Designing a minibinder against a YfiR family protein

The target was a YfiR family protein from an Acidobacteriota bacterium.

Target sequence: MMAAILLLNAGQWAHAASETNNEYAVKAAFLFHFAQLTTWPAQMFPHPDSPVVFCTIGRDPFDGSLDNAVAGKKIQGHPVKVLHLKQMAGLQGCHLLFTGEQEMSRMSALNTALRGLPVLTVGESESFLKQGGMIDFRSEKDRLRFDVNLGPAQSSSLGFSSTLLSLARTVIQAH

Starting minibinder: NSEDIPEEVLLFISIIIDFLELAAKQPDKKQDFFNIALYAFKNIEDRTTKEQFYEEASERLKNDPELLKILEEFYKELKAE

Backbone model:
Amino acid sequence: MMAAILLLNAGQWAHAASETNNEYAVKAAFLFHFAQLTTWPAQMFPHPDSPVVFCTIGRDPFDGSLDNAVAGKKIQGHPVKVLHLKQMAGLQGCHLLFTGEQEMSRMSALNTALRGLPVLTVGESESFLKQGGMIDFRSEKDRLRFDVNLGPAQSSSLGFSSTLLSLARTVIQAH
Amino acid sequence: NSEDIPEEVLLFISIIIDFLELAAKQPDKKQDFFNIALYAFKNIEDRTTKEQFYEEASERLKNDPELLKILEEFYKELKAE
Repeated sequence: MMAAILLLNAGQWAHAASETNNEYAVKAAFLFHFAQLTTWPAQMFPHPDSPVVFCTIGRDPFDGSLDNAVAGKKIQGHPVKVLHLKQMAGLQGCHLLFTGEQEMSRMSALNTALRGLPVLTVGESESFLKQGGMIDFRSEKDRLRFDVNLGPAQSSSLGFSSTLLSLARTVIQAH
Repeated sequence: NSEDIPEEVLLFISIIIDFLELAAKQPDKKQDFFNIALYAFKNIEDRTTKEQFYEEASERLKNDPELLKILEEFYKELKAE
């Protein structure tokens, strides 16, 4: 009885870890595609070789999947770079920032540091958009979906393609 | 007609192809990338058939024989699901 329970629990843990890794690999691929479907102000690319910079902050849930998703690729002719930030320093160099669930306690500070900067913010917390985020990953009936908040994106001078908006589960309109 | 395929399905097909490209570049991790591609397909399996996915992916890759071979290998696993 006890040995069978332990074996079942061990199997459940290994399966859950594998699905979590697959989920973040797919989310990393989504981040690349979100960037392809977003327009930044031209000033964010002063040189043809200026990279599109994908940032994480704090704990990095991708565990290399984000580097894999962008390796050897370009967005609108620009190379892609990944930057793993531990602190708020460096946010101004980002084109896209992913904020994991474990980093939501710093959202107020992030919003202040990012105010007016054309940085595409992507999260996965249920409250992310309510707290000023732009794109939020959601699970719906075991499918990975996302919601979009146009207000913060427009305030930050970001353009979303009609394709990106048609893919969203929900689009929150600007005021 | 490709206009009959929902845009979300087209996006997930692009994501699956991204992982097939990684499988081609990193053959020692091919099964890991196939498992991710299988996971991605589950998001659209109620709106496209495996055959419809294969036809669309093959058309996108028609000029890339290396990736077409990888797609065929993946499709065998997809059908076994």

All the structures here were modeled, so every effect on binding is a prediction, not a measurement.

In the first round we had A40W+N43F, and predicted affinity fell sharply. The binder's A40 had just grazed target V26, while its N43 had hydrogen-bonded to the backbone of target L144. Phenylalanine cannot make that side-chain bond, and tryptophan may have been too bulky, but the variant could not be placed reliably enough to tell.

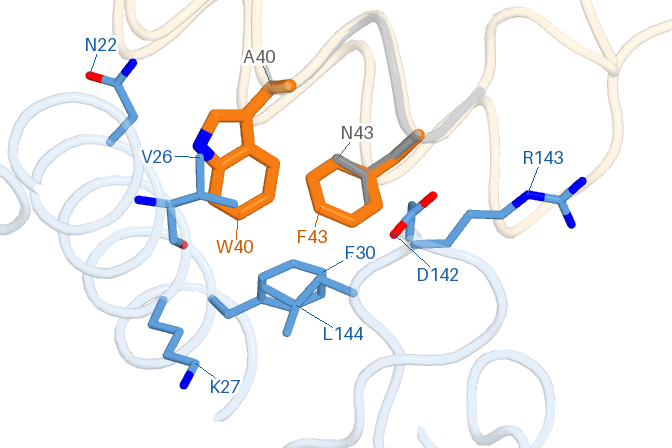
A40W+N43F overlaid on the earlier pose near target V26, F30 and L144, with old side chains gray, new ones orange and target residues blue. Each close-up shows one of several predicted models, with close polar atoms joined by dashes; the text goes by what most predictions agree on, which may be fewer bonds.

E8Q+F12T also brought a steep fall in predicted affinity. On the binder's first helix, E8 had formed a salt bridge with target R145, and F12 had rested against target F30. The pair removed a charge and a ring together, and with the new pose uncertain, neither could be singled out.

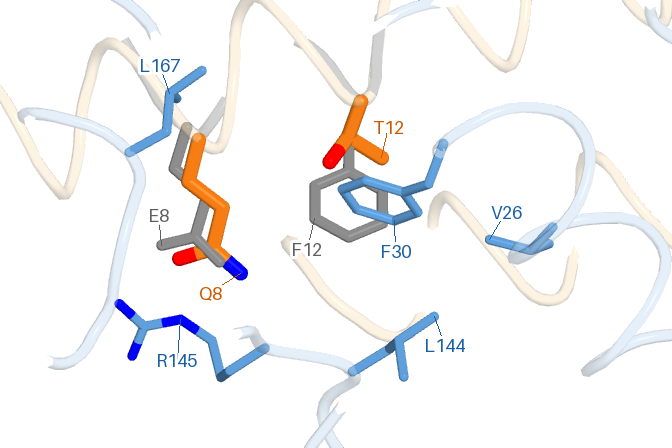
E8Q+F12T overlaid on the earlier pose, with target F30 and R145.

With I15N+R47Y, predicted affinity dropped a long way, and no dependable pose emerged. The binder's I15 had nestled among target A29, F30 and H33, a largely nonpolar patch that plausibly suits asparagine poorly. Any benefit from moving the positive charge of binder R47 away from target R143 did not show.

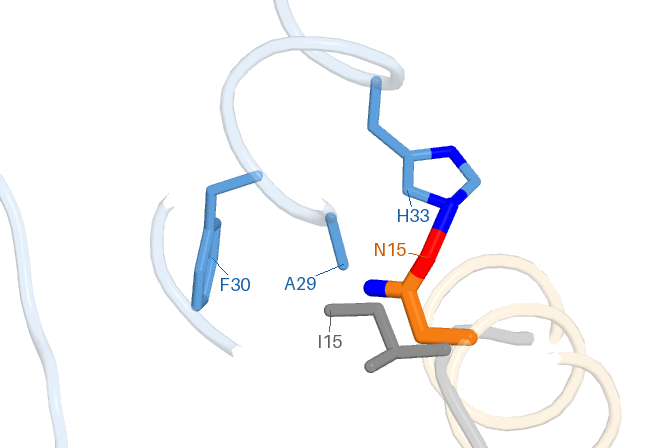
I15N beside target A29, F30 and H33.

Next came E21P+N43D, and predicted affinity fell heavily, leaving the binding mode unresolved. The binder's E21 had no lasting target contact, but proline can disrupt a helix. Aspartate at 43, meanwhile, cannot donate a hydrogen bond to the target backbone as asparagine can. Either could have mattered.

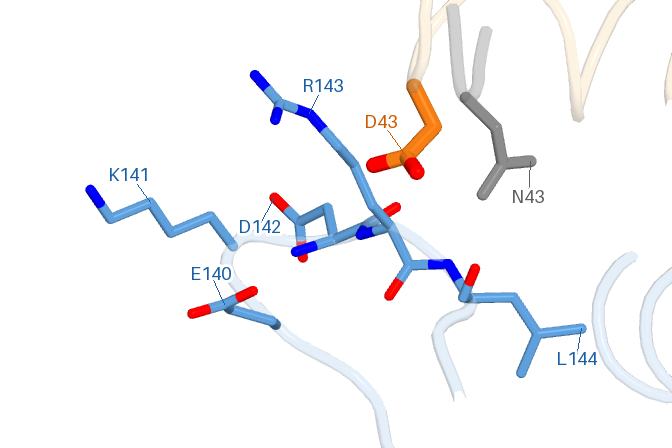
N43D overlaid on the earlier pose, alongside target D142, R143 and L144.

Predicted affinity fell with E8D+F12L. Leucine at 12 still met target F30, but the shorter aspartate at 8 lost the bridge to target R145 and lay against L167. The binder's R47 also ended up near R145, positive beside positive, so poorer electrostatics may have contributed.

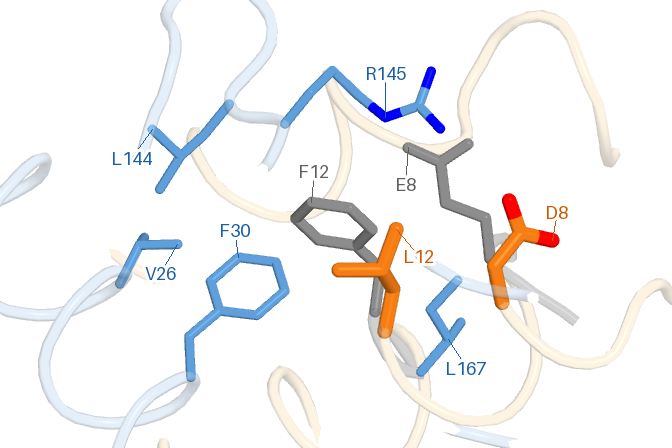
E8D+F12L with target F30, R145 and L167.

N35S+Y39W, both on the second helix, lowered predicted affinity. Serine gained a hydrogen bond to target N22, which asparagine had only brushed. Tryptophan kept the tyrosine's contacts with target N22, E23 and V26 and reached L144 as well. Those contacts did not explain the fall.

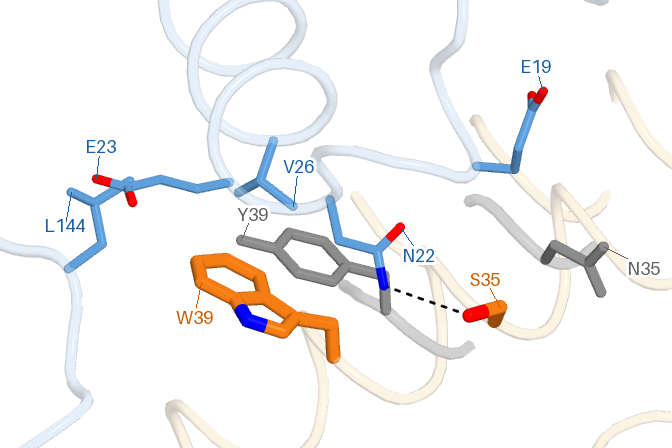
N35S+Y39W with target N22, E23, V26 and L144.

For L22F+N43Y, the fall in predicted affinity was large. Phenylalanine extended the binder's contact from target N68 to A69 and K73. Tyrosine lay along target D142, R143 and L144 but gave up the backbone hydrogen bond, and binder I36 lost touch with target N22. Added surface apparently could not make up for what was lost.

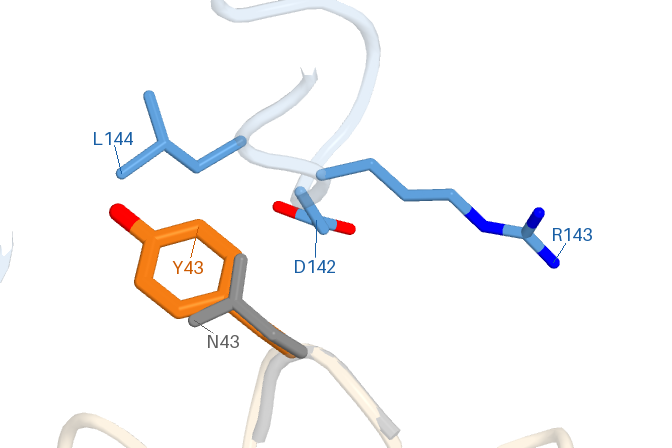
N43Y against target D142, R143 and L144.

E7P+F19L left predicted affinity about level. Proline exchanged a hydrogen bond to target S166 for glancing contact with S166 and L167. Leucine at 19 lost the ring's hold on target A25 and A29, and binder I15 slipped off target H33. Those contacts may have been dispensable, or their loss offset. The starting sequence remained the working design.

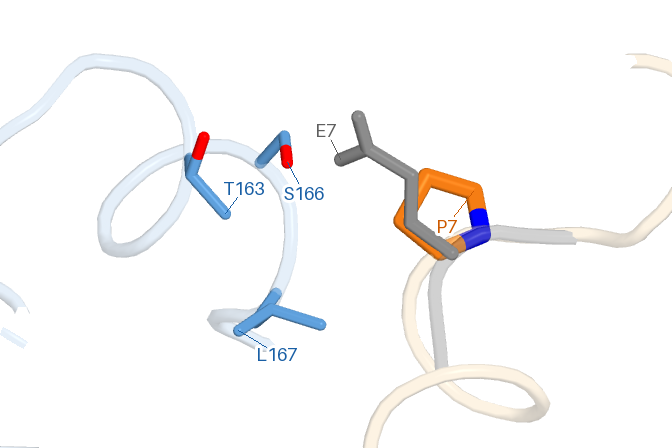
E7P near target S166 and L167.

Under E7Y+I15W, predicted affinity plunged, and the model found no convincing placement. Tyrosine replaced the binder glutamate that had bonded to target S166. Tryptophan may have overfilled the space isoleucine occupied against target A29, F30 and H33, though its effect was not isolated.

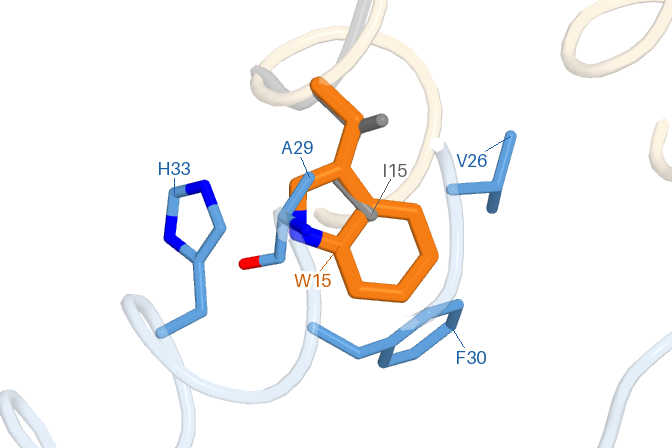
I15W overlaid on the earlier pose, with target A29, F30 and H33.

F12W+A40E sent predicted affinity far down. A larger ring now stood at the binder position facing target F30, and a charge replaced the small alanine beside nonpolar target V26. Crowding or an awkwardly buried charge was possible, but the pose was too doubtful to confirm either.

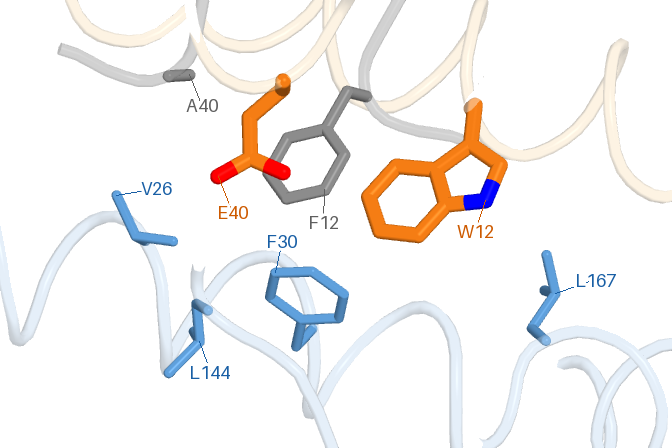
F12W+A40E near target V26 and F30.

Then came E8Q+N35H, with a large fall in predicted affinity. Histidine at 35 only skimmed target N22, as asparagine had. Glutamine at 8 left target R145 for L167, and binder N43 picked up contact with target R143. As with aspartate, losing touch with R145 was a plausible cost.

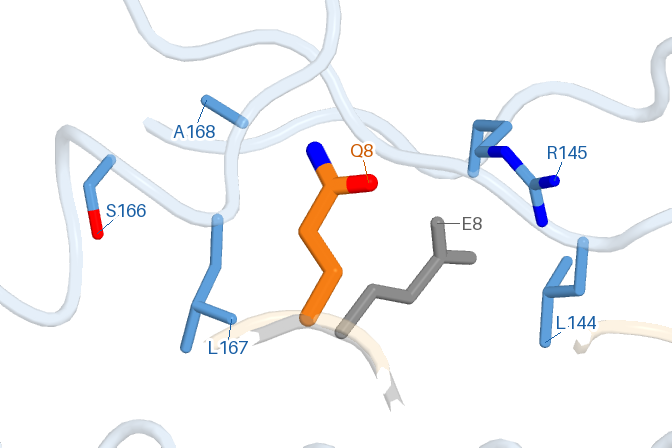
E8Q with target R145 and L167.

Predicted affinity hardly moved with E8W+D18W. Tryptophan at 8 gave up the salt bridge but stayed against target R145. At 18, a hydrogen bond to target H33 and a salt bridge to K73 gave way to broad contact with F32, H33, A69 and K73. Aromatic packing seemed able to stand in for the polar links, but the pair was not carried forward.

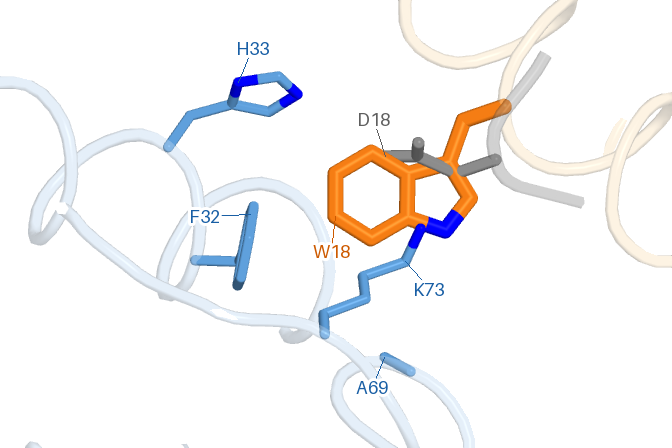
D18W among target F32, H33, A69 and K73.

F12L+N35D cut predicted affinity severely and gave no trustworthy pose. Leucine at 12 had kept its contact with target F30 in an earlier round, so some suspicion fell on the new charge at 35, beside target N22. Both rounds with F12L had lost ground, however, so it could not be cleared.

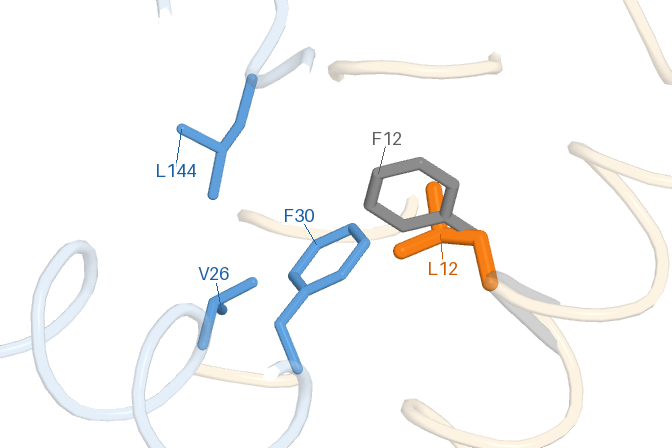
F12L overlaid on the earlier pose, with target V26, F30 and L144.

With E7L+F12N, predicted affinity rose. Leucine at 7 traded the hydrogen bond to target S166 for nonpolar contact with L167, a natural partner. Asparagine at 12 kept only faint contact with target F30, so the ring there was evidently not essential. The leucine contact offered a possible reason for the gain, though neither mutation was tested alone. This became the working design.

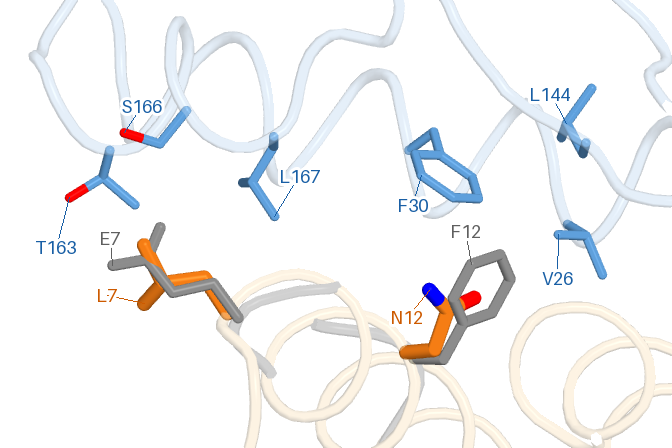
E7L+F12N with target F30, S166 and L167.

On that background, K42R+R47M raised predicted affinity. The binder's K42 had been at the fringe of target R143, whereas arginine formed a salt bridge with target D142. Loop residue R47 by then had no persistent contact, and methionine lightly met target R143 without bringing a like charge. Binder Y39 lost contact with target V26, but better charge matching may have outweighed that. Both mutations joined the working design.

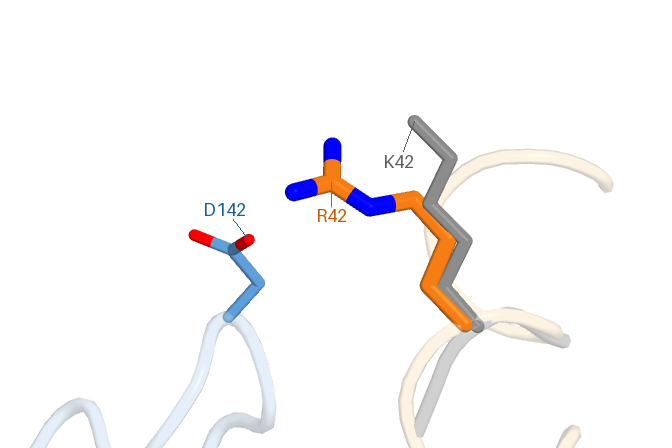
K42R with target D142.

D4E+I36V brought predicted affinity down, and the working design stayed as it was. Binder position 4 made no consistent target contact with either acid. Valine at 36 met target N22 and A25 just as isoleucine had. The smaller side chain may have fitted less snugly, but the contacts showed no clear cause.

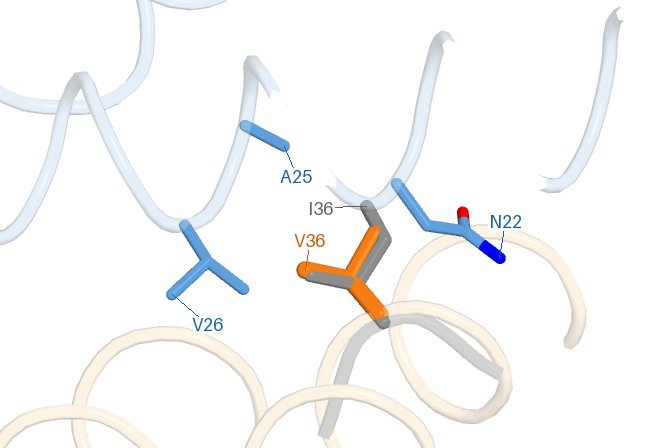
I36V beside target N22, A25 and V26.

Predicted affinity rose with D18E+D28G. Glutamate at 18 kept the hydrogen bond to target H33 and the salt bridge to K73, and its longer chain also settled against H33. Loop position 28 stayed clear of the target, so any effect of glycine was probably indirect. Both mutations were kept.

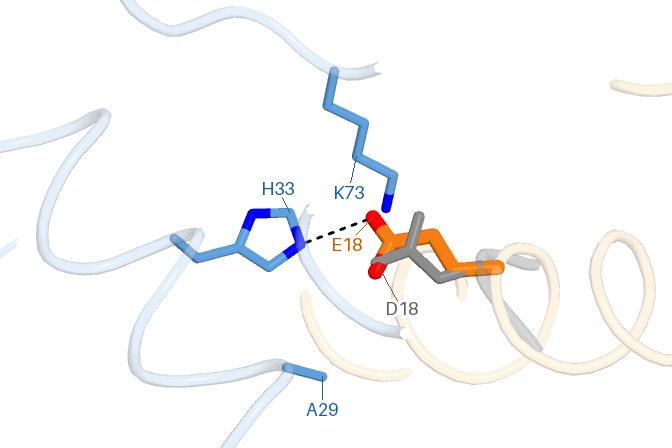
D18E with target A29, H33 and K73.

That left the best design of the run, carrying E7L+F12N+D18E+D28G+K42R+R47M. Its predicted affinity was far above that of the start, and its interface was modeled with confidence.

Final sequence: NSEDIPLEVLLNISIIIEFLELAAKQPGKKQDFFNIALYAFRNIEDMTTKEQFYEEASERLKNDPELLKILEEFYKELKAE

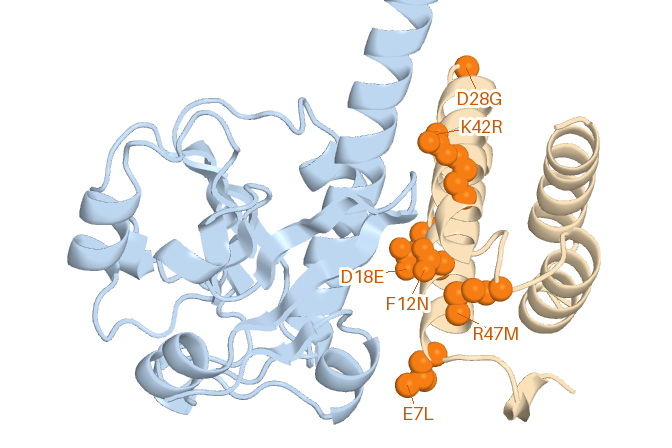
The final complex, with the target pale blue, the binder pale orange and side chains changed from the start as orange spheres.

So what did this target want? The predictions favored a nonpolar center on the binder's first helix: L11 against target F30, H33 and L167, I15 against A29, F30 and H33, and F19 against A25, V26 and A29. On the second helix, I36 covered target N22 and A25, and Y39 met N22 and E23.

Around that center, they favored matched charges with enough reach. The binder's E8 bridged to target R143 and R145, E18 to K73, R42 to E19 and D142, and D46 to R143. Binder N43 hydrogen-bonded to the target backbone at L144, and every pair that replaced it fared much worse. Leucine at 7 with asparagine at 12, and neutral methionine at 47 with R42, were also favored.

The predictions argued against polar or oversized residues at 15, bulk or charge at 40, aspartate or glutamine at 8, and the replacements tried at 35. Because mutations always came in pairs, these were leads rather than verdicts on single residues. Overall, the models favored keeping the backbone hydrogen bond and pairing charges well over simply adding larger side chains.